User: The target is a bacterial protein containing a nitrile hydratase alpha/thiocyanate hydrolase gamma domain.

Target sequence: MIGARLVAKAWTNPDFRERLLADADAVLISEGAQGAEIEHIEVKANEPGVHNVVVCTLCSCYPWALLGLPPNWYKSPEYRARIVREPRKVLNEMGLTLETETELRVWDSSSETRFLVLPEQPEGTDDLDLEDLARLVTRDSMIGVAKAITP

Starting minibinder: GKYPRKGKGPLSDLDKEGKGYVTLEEIKKALEELRKEVKKLPPKEAIRLVREFHRDLLDYFDTSKLSDEERKILDEVDDIHLDAIKRFFEEQQ

Predicted structure:
């Protein structure tokens, strides 16, 4: 999964992370992401106190070149409506409970822009190589409904 | 009914006569044409064509107050788009 590799690289390379957040389209082209050139992609980084989640309220718009096919629940009317109205409750039902003080941002994709979440690197993983770090990154963590896997 | 153009994007192929509006029948006919054309195209070109069609529809629909029929049309476009994406991944295998 190309998205997982890019996340792992962003975790270990501050200059790469900055370029990815500033101009994801340019980075994706240079990384050989087949199909990513078709759409404009923006990466939104999770940080201490900030959590991002992605939806497409009008369709199932999704950075498929990076993540593969969207899961069925992402396309559901329930997810599309509820994540905008009650995002914390939806995330909690999916197994992710955020601290009360954490700012939760919902990004609605469109025909013009697709969003990808850059999850936070789990603690205690600084000694892992890129391949092992990429294994911690799930599709759900790049949608923002989960955190990266804690080893 | 009639759908006056609201968007400021590129000129739309939906309104071929340049009337400044399209009808529901014209949209449905264009959707049938889209289904036929997508099947003839390589996956990447099919994906682009469906995205352009979706973008064109949003120039005419009021996305804050979609009717059941308009929602159904958008869902059909999304299904066509997903099928083209599936073809793209199948060719990668």
């Amino acid at each position: 999964m190309i998205g997982a590799r890019l996340v792992a690289k962003a975790w270990t390379n501050p200059d790469f992370r900055e370029r990815l957040l500033a101009d994801a389209d340019a980075v994706l082209i240079s990384e050989g992401a087949q199909g990513a050139e078709i759409e404009h992609i923006e990466v939104k980084a999770n940080e201490p106190g900030v959590h991002n989640v992605v939806v497409c309220t009008l369709c199932s718009c999704y950075p498929w070149a990076l993540l593969g096919l969207p899961p069925n629940w992402y396309k559901s009317p329930e997810y599309r409506a509820r994540i905008v109205r009650e995002p914390r409750k939806v995330l909690n039902e999916m197994g992710l409970t955020l601290e009360t003080e954490t700012e939760l941002r919902v990004w609605d994709s469109s025909s013009e822009t697709r969003f990808l979440v850059l999850p936070e690197q789990p603690e205690g993983t600084d000694d892992l190589d890129l391949e092992d770090l990429a294994r911690l990154v799930t599709r759900d963590s790049m949608i923002g409904v989960a955190k990266a896997i804690t080893p | 009914g009639k759908y006056p153009r609201k968007g400021k994007g590129p000129l739309s192929d939906l309104d071929k006569e340049g009337k400044g509006y399209v009808t529901l029948e014209e949209i449905k006919k264009a959707l049938e044409e889209l289904r036929k054309e997508v099947k003839k195209l390589p996956p990447k070109e099919a994906i682009r064509l469906v995205r352009e069609f979706h973008r064109d529809l949003l120039d005419y629909f009021d996305t804050s107050k979609l009717s059941d029929e308009e929602r159904k049309i958008l869902d059909e476009v999304d299904d066509i788009h997903l099928d083209a994406i599936k073809r793209f991944f199948e060719e990668q295998q």

All structures and effects of edits discussed here are computed, not measured.

Does I85Y with F88L compromise binding relative to the starting design?

Model: Yes, it is predicted to. In the binder's third helix, Ile85 rests against the target's Trp64 and Leu69, and Phe88 against its Gln34 and Trp64. The variant has no reliable placement on the target. Enlarging one side chain and shrinking the other may spoil the fit around Trp64.

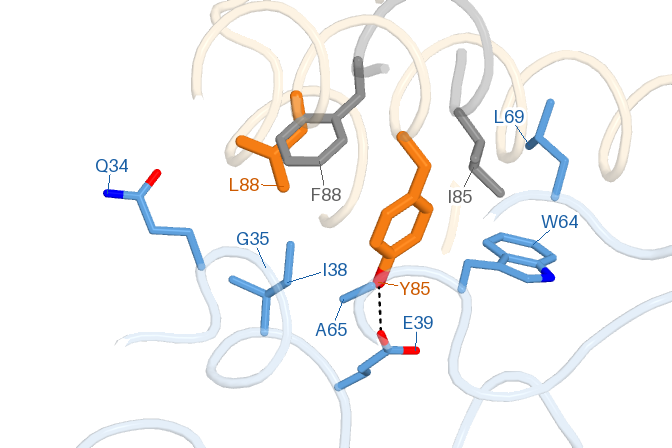
I85Y and F88L near the target's Gln34, Trp64 and Leu69, with old side chains gray, new ones orange and target residues blue. The close-ups each come from a single predicted structure, whose polar contacts are dashed; the text follows the consensus of the predictions, so the two can differ.

User: Would you expect L74V, F88L and F89Y to help the binder engage the target?

Model: No, they should hinder engagement. The binder's Leu74 only grazes the target's Leu58, but Phe89 covers the target's Trp64, Gly68 and Leu69. Adding a hydroxyl there while removing the ring at 88 could disturb this nonpolar patch, though the pose is too uncertain to tell.

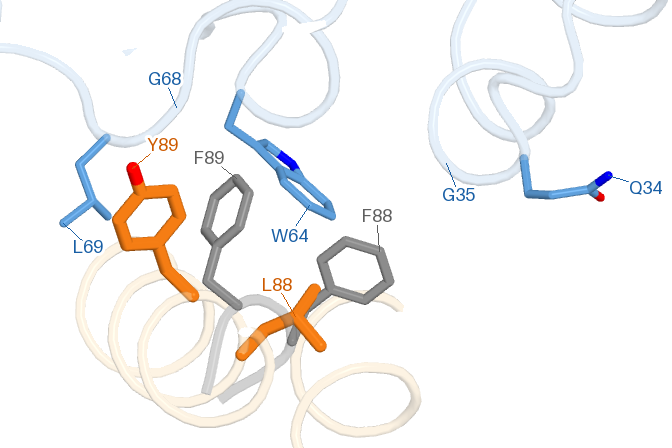
F89Y and F88L beside the target's Gln34, Trp64, Gly68 and Leu69.

User: Is the variant with R55F and I85Y worse at binding?

Model: Yes, it is predicted to be worse. Arg55, in the binder's second helix, forms a salt bridge with the target's Glu112, which phenylalanine cannot do. Tyrosine at 85 also features in a second variant with no dependable pose, so either edit could be responsible.

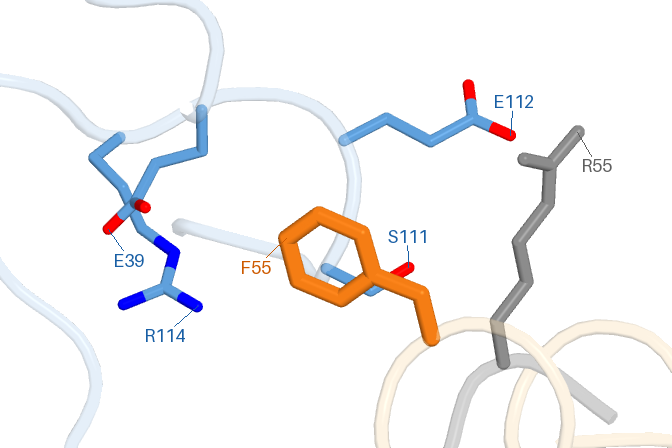
R55F near the target's Ser111, Glu112 and Arg114.

User: How would you tag R48Q with R71Q: better, worse or tie?

Model: Worse, by prediction. The binder's Arg48 leans on the target's Ile38, while its Arg71 sits near the target's similarly charged Arg80. Removing that repulsion sounds useful, yet the variant finds no clear position. Lost packing at 48 is one possible cause.

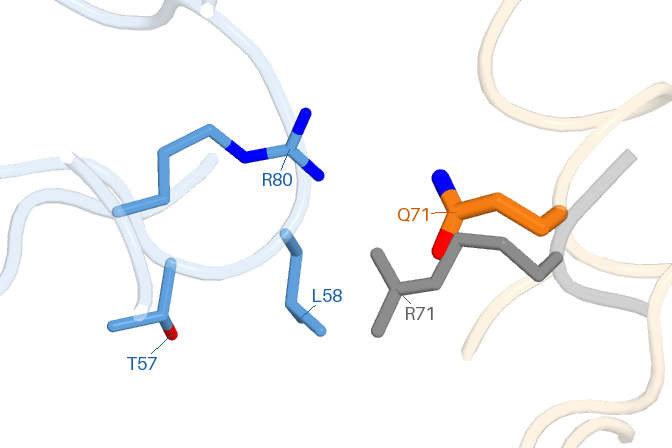
R71Q near the target's Leu58 and Arg80.

User: Is R51H with I85V a gain, a loss or neutral?

Model: Neutral in the predictions. The binder's Arg51 touches the target's Ile38 and Glu39 and hydrogen-bonds to the backbone of Ile38 and Ser111, but lies near the positive Arg114. Histidine keeps only the Ile38 packing and adds a hydrogen bond to Arg114. Val85 retains both of isoleucine's partners, while binder residues 48 and 58 lose their packing. The changes may cancel out, and the starting sequence remains the working design.

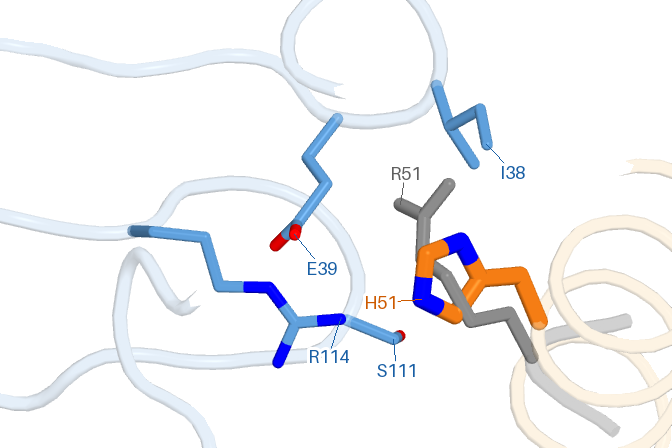
R51H among the target's Ile38, Glu39, Ser111 and Arg114.

User: Do K44L and R51N compromise binding?

Model: No, they are a predicted improvement, and both enter the working design. At binder position 44, leucine gives up lysine's hydrogen bond to the target's Gln34 and salt bridge to Glu37 but still touches Ile38, a suitably nonpolar partner. Asn51 trades arginine's contacts for a hydrogen bond to the target's Glu39, and the binder's Arg55 gains one to the Ser111 backbone. Removing the charge beside Arg114 may contribute, although the tied histidine variant did that too.

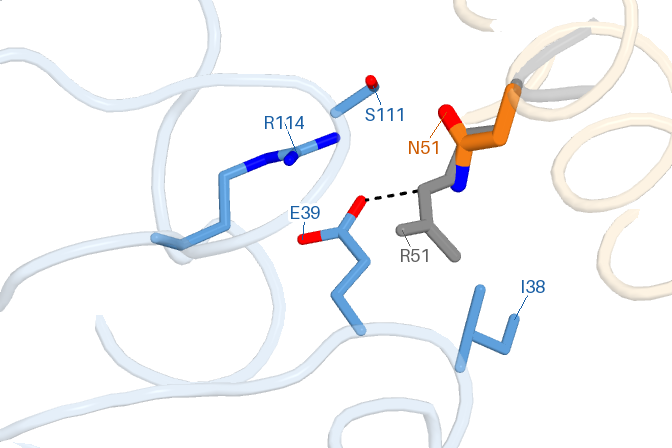
R51N beside the target's Ile38, Glu39, Ser111 and Arg114.

User: Would you expect L44K, T63Y and L82D to help?

Model: No, they should hinder engagement severely, and no trustworthy pose emerges. Besides restoring lysine at 44, they put a large ring where the binder's loop residue Thr63 meets the target's Leu58, and a short acid where Leu82 meets the target's Pro70 and Lys75. Crowding or lost nonpolar contact could be the cause.

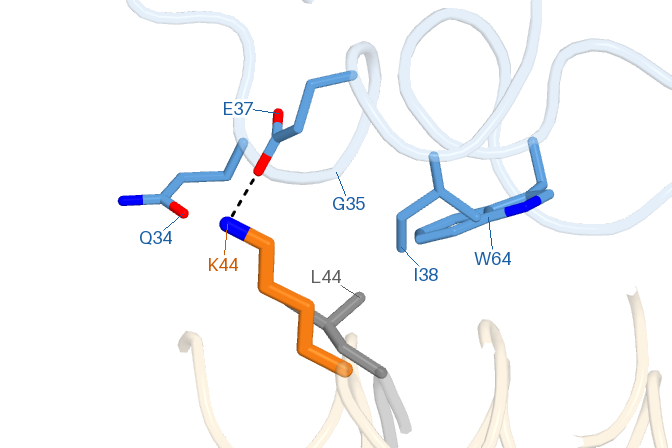
L44K near the target's Gln34, Glu37, Ile38 and Trp64.

User: Is the variant with L58Y and F89R worse than the working design?

Model: Yes, far worse in the predictions. The binder's Leu58 touches the target's own Leu58, and tyrosine needs more room. Arginine at 89 brings a charge to the nonpolar patch around the target's Trp64 and Leu69. With the placement unresolved, both explanations are tentative.

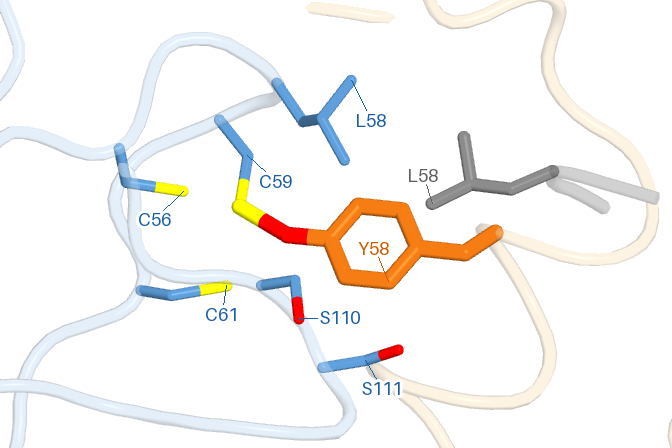
L58Y near the target's Leu58, Cys59 and Ser111.

User: Which tag fits R48V with F89R?

Model: Worse, by a large predicted margin and again without a settled pose. Valine may be too short to reach the target's Ile38 as Arg48 does. F89R is common to both of these steep drops, which casts suspicion on it without isolating it.

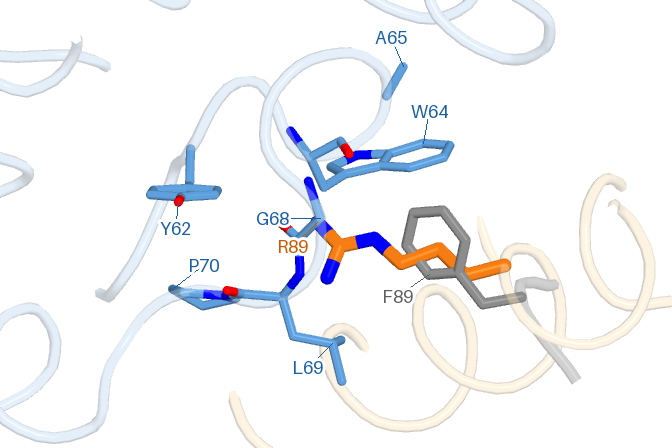
F89R near the target's Trp64, Gly68 and Leu69, with the variant laid onto the earlier design's pose.

User: How would you label I47T with D78F?

Model: A large predicted loss, with no credible binding position. The binder's Ile47 nestles against the target's Ile38 and Trp64, where threonine offers less nonpolar surface. Its Asp78 touches the target's Cys59 and hydrogen-bonds to Ser60's side chain and backbone, bonds that a phenyl ring cannot make.

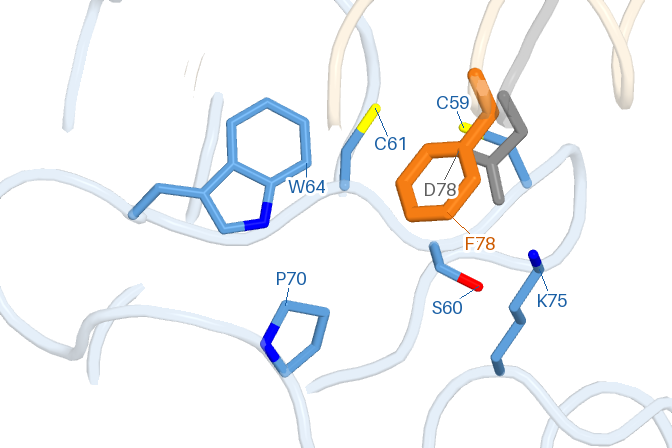
D78F near the target's Cys59, Ser60 and Trp64.

User: Do R71H, L74K and L82E compromise binding?

Model: Yes, they are predicted to. Glu82 forms a salt bridge with the target's Lys75 but loses leucine's packing on Pro70 and Lys75. His71 drops arginine's hydrogen bond to the target's Leu58 backbone, and Lys74 merely brushes Leu58 and Cys59. The binder's His54 gains a contact, while its Arg55, Thr63 and Asp78 each lose one. The new salt bridge apparently cannot compensate.

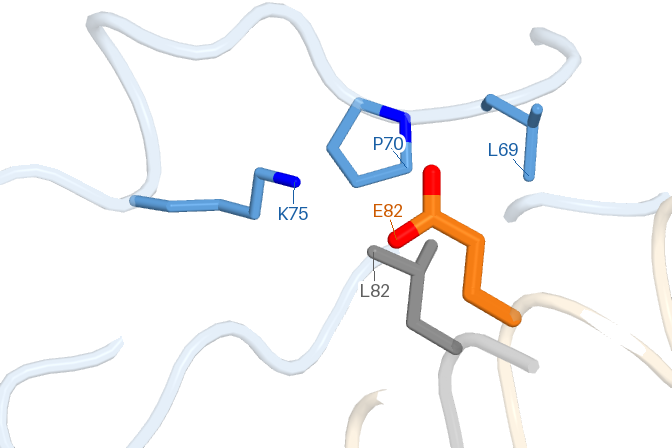
L82E beside the target's Pro70 and Lys75.

User: Would you expect K16E and D75N to help?

Model: No, predicted engagement seems unaffected. Neither binder position, 16 in a loop or 75 in the third helix, holds a steady target contact before or after, which probably explains the tie. The working design stays as it is.

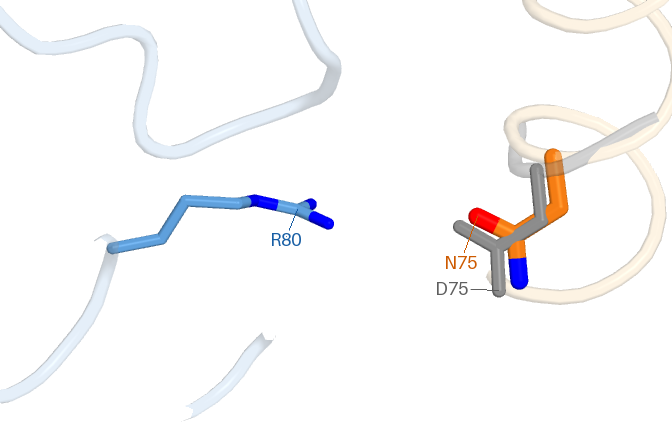
D75N with the target's Arg80.

User: Is the variant with I85N, F88D and F89L worse at binding?

Model: Yes, it is predicted to be much worse and cannot be placed with confidence. All three original binder side chains lie against the target's Trp64. Removing both rings and introducing an amide and an acid probably strips away too much of its nonpolar cover.

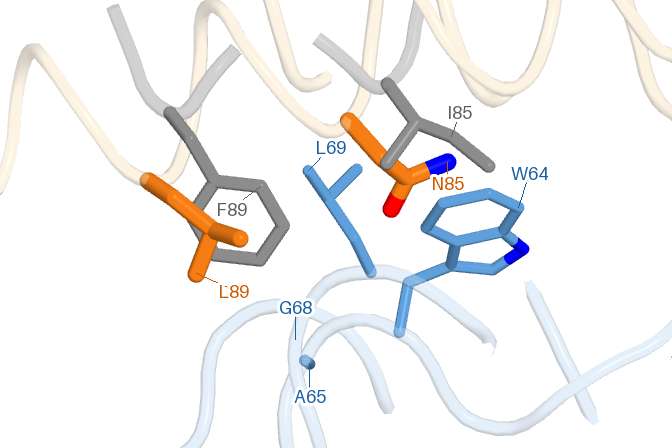
F89L and I85N near the target's Trp64, Gly68 and Leu69.

User: What tag do L44F, D75W and H81Q get?

Model: Worse, and sharply so in the predictions. The binder's Leu44 touches the target's Ile38, Asp75 has no steady partner, and His81 only skims the target's Glu39, Trp64 and Arg114. The added rings might crowd the interface, but these few contacts and an uncertain pose leave the drop unexplained.

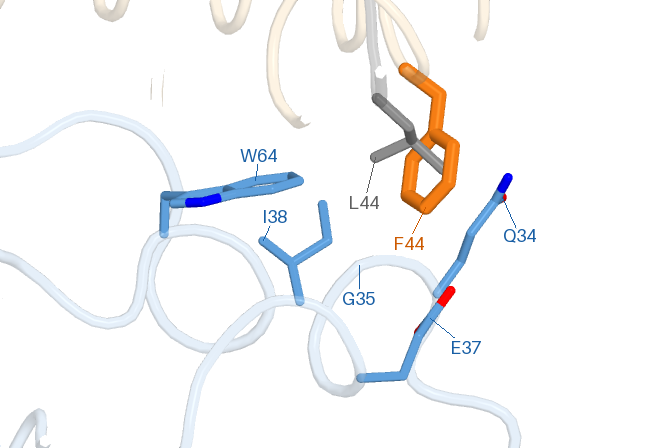
L44F near the target's Gln34, Ile38 and Trp64.

User: Is L58E with D59H a gain, a loss or neutral?

Model: A predicted gain, and both are carried forward. The binder's Glu58 still packs against the target's Leu58, and now hydrogen-bonds to Ser111's side chain and backbone. His59 hydrogen-bonds to the target's Glu112, where aspartate had no steady contact. Both seem suited to this polar loop.

Elsewhere, the binder's Asn51 switches its hydrogen bond from Glu39 to Arg114, His54 meets Cys59, and Asp79 pairs with Lys75. Its Leu44 slips off Ile38, and Arg55 loses its bond to Ser111.

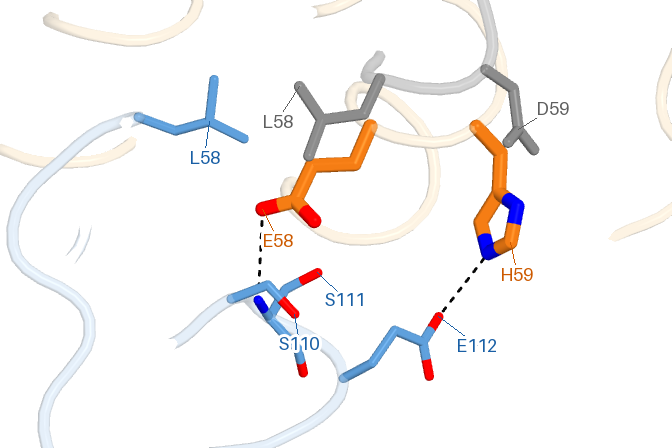
L58E and D59H beside the target's Leu58, Ser111 and Glu112.

User: Do H54M, L74I and I85Q compromise binding?

Model: No, they are a predicted improvement, and all three join the working design. Ile74 reaches the target's Leu58, where leucine had no steady contact. Met54 keeps histidine's packing on the target's Ser111 but not Cys59, and Gln85 stays on Trp64 while leaving Leu69.

The binder's Leu44 now meets Ile38 and Trp64, and Asn51 touches Glu39, although Ile47 leaves Ile38, and Asp79 and Leu82 leave Lys75. Better nonpolar packing at 44 and 74 may explain the gain, but no edit is isolated.

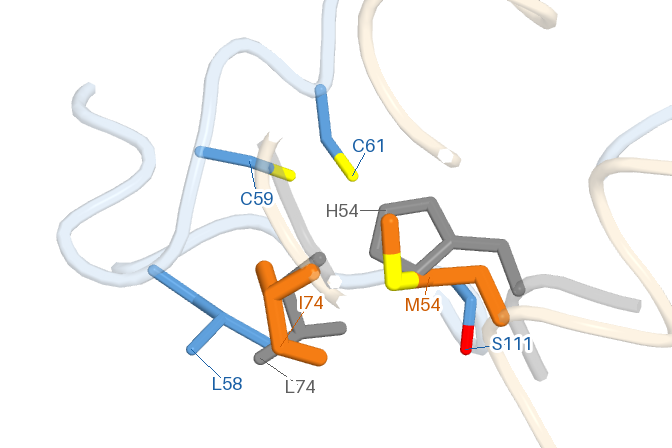
H54M and L74I near the target's Leu58, Cys59 and Ser111.

User: Would you expect S12A, R35K and Q92N to help?

Model: No, engagement looks unchanged in the predictions, so they are not kept. Binder positions 12 and 35 make no steady target contact. The shorter Asn92 loses glutamine's hydrogen bond to the target's Gln34, suggesting that this bond matters little.

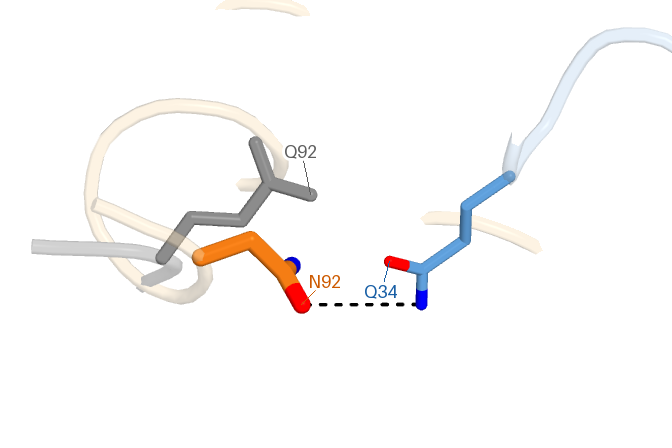
Q92N beside the target's Gln34.

User: Which design is best overall?

Model: The one carrying K44L, R51N, H54M, L58E, D59H, L74I and I85Q. It has a confidently modelled interface and is predicted to bind far better than the starting design.

Final sequence: GKYPRKGKGPLSDLDKEGKGYVTLEEIKKALEELRKEVKKLPPLEAIRLVNEFMRDLEHYFDTSKLSDEERKIIDEVDDIHLDAQKRFFEEQQ

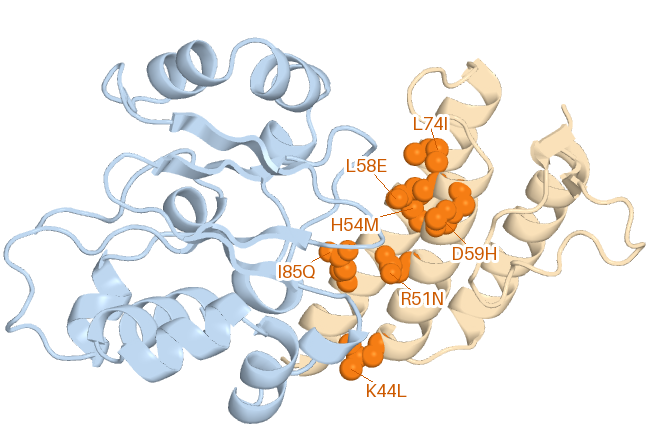
The final complex, with the target pale blue, the binder pale orange and side chains that differ from the start shown as orange spheres.

User: What does this target want from a binder?

Model: The predictions favor nonpolar cover around the target's Ile38, Trp64, Leu69 and Pro70, supplied by the binder's Leu44, Ile47, Leu82, Phe88 and Phe89 and the long side chain of Arg48. Position 85 can take isoleucine, valine or glutamine. The binder's Thr63, Ile74 and Glu58 gather around the target's Leu58.

They also favor well-placed polar partners: on the binder, neutral Asn51 for the target's Arg114 and Ser111, Glu58 for Ser111, Arg55 for Glu112, and Asp78 for Ser60. His59's bond to Glu112 does not persist in the final model, so its role is less certain.

They disfavor variants that replace Phe88 or Phe89, put an acid at 82, or add bulky rings at 44, 55, 58, 63, 78 or 85. Because every edit came with others, these cautions apply most firmly to the combinations tried.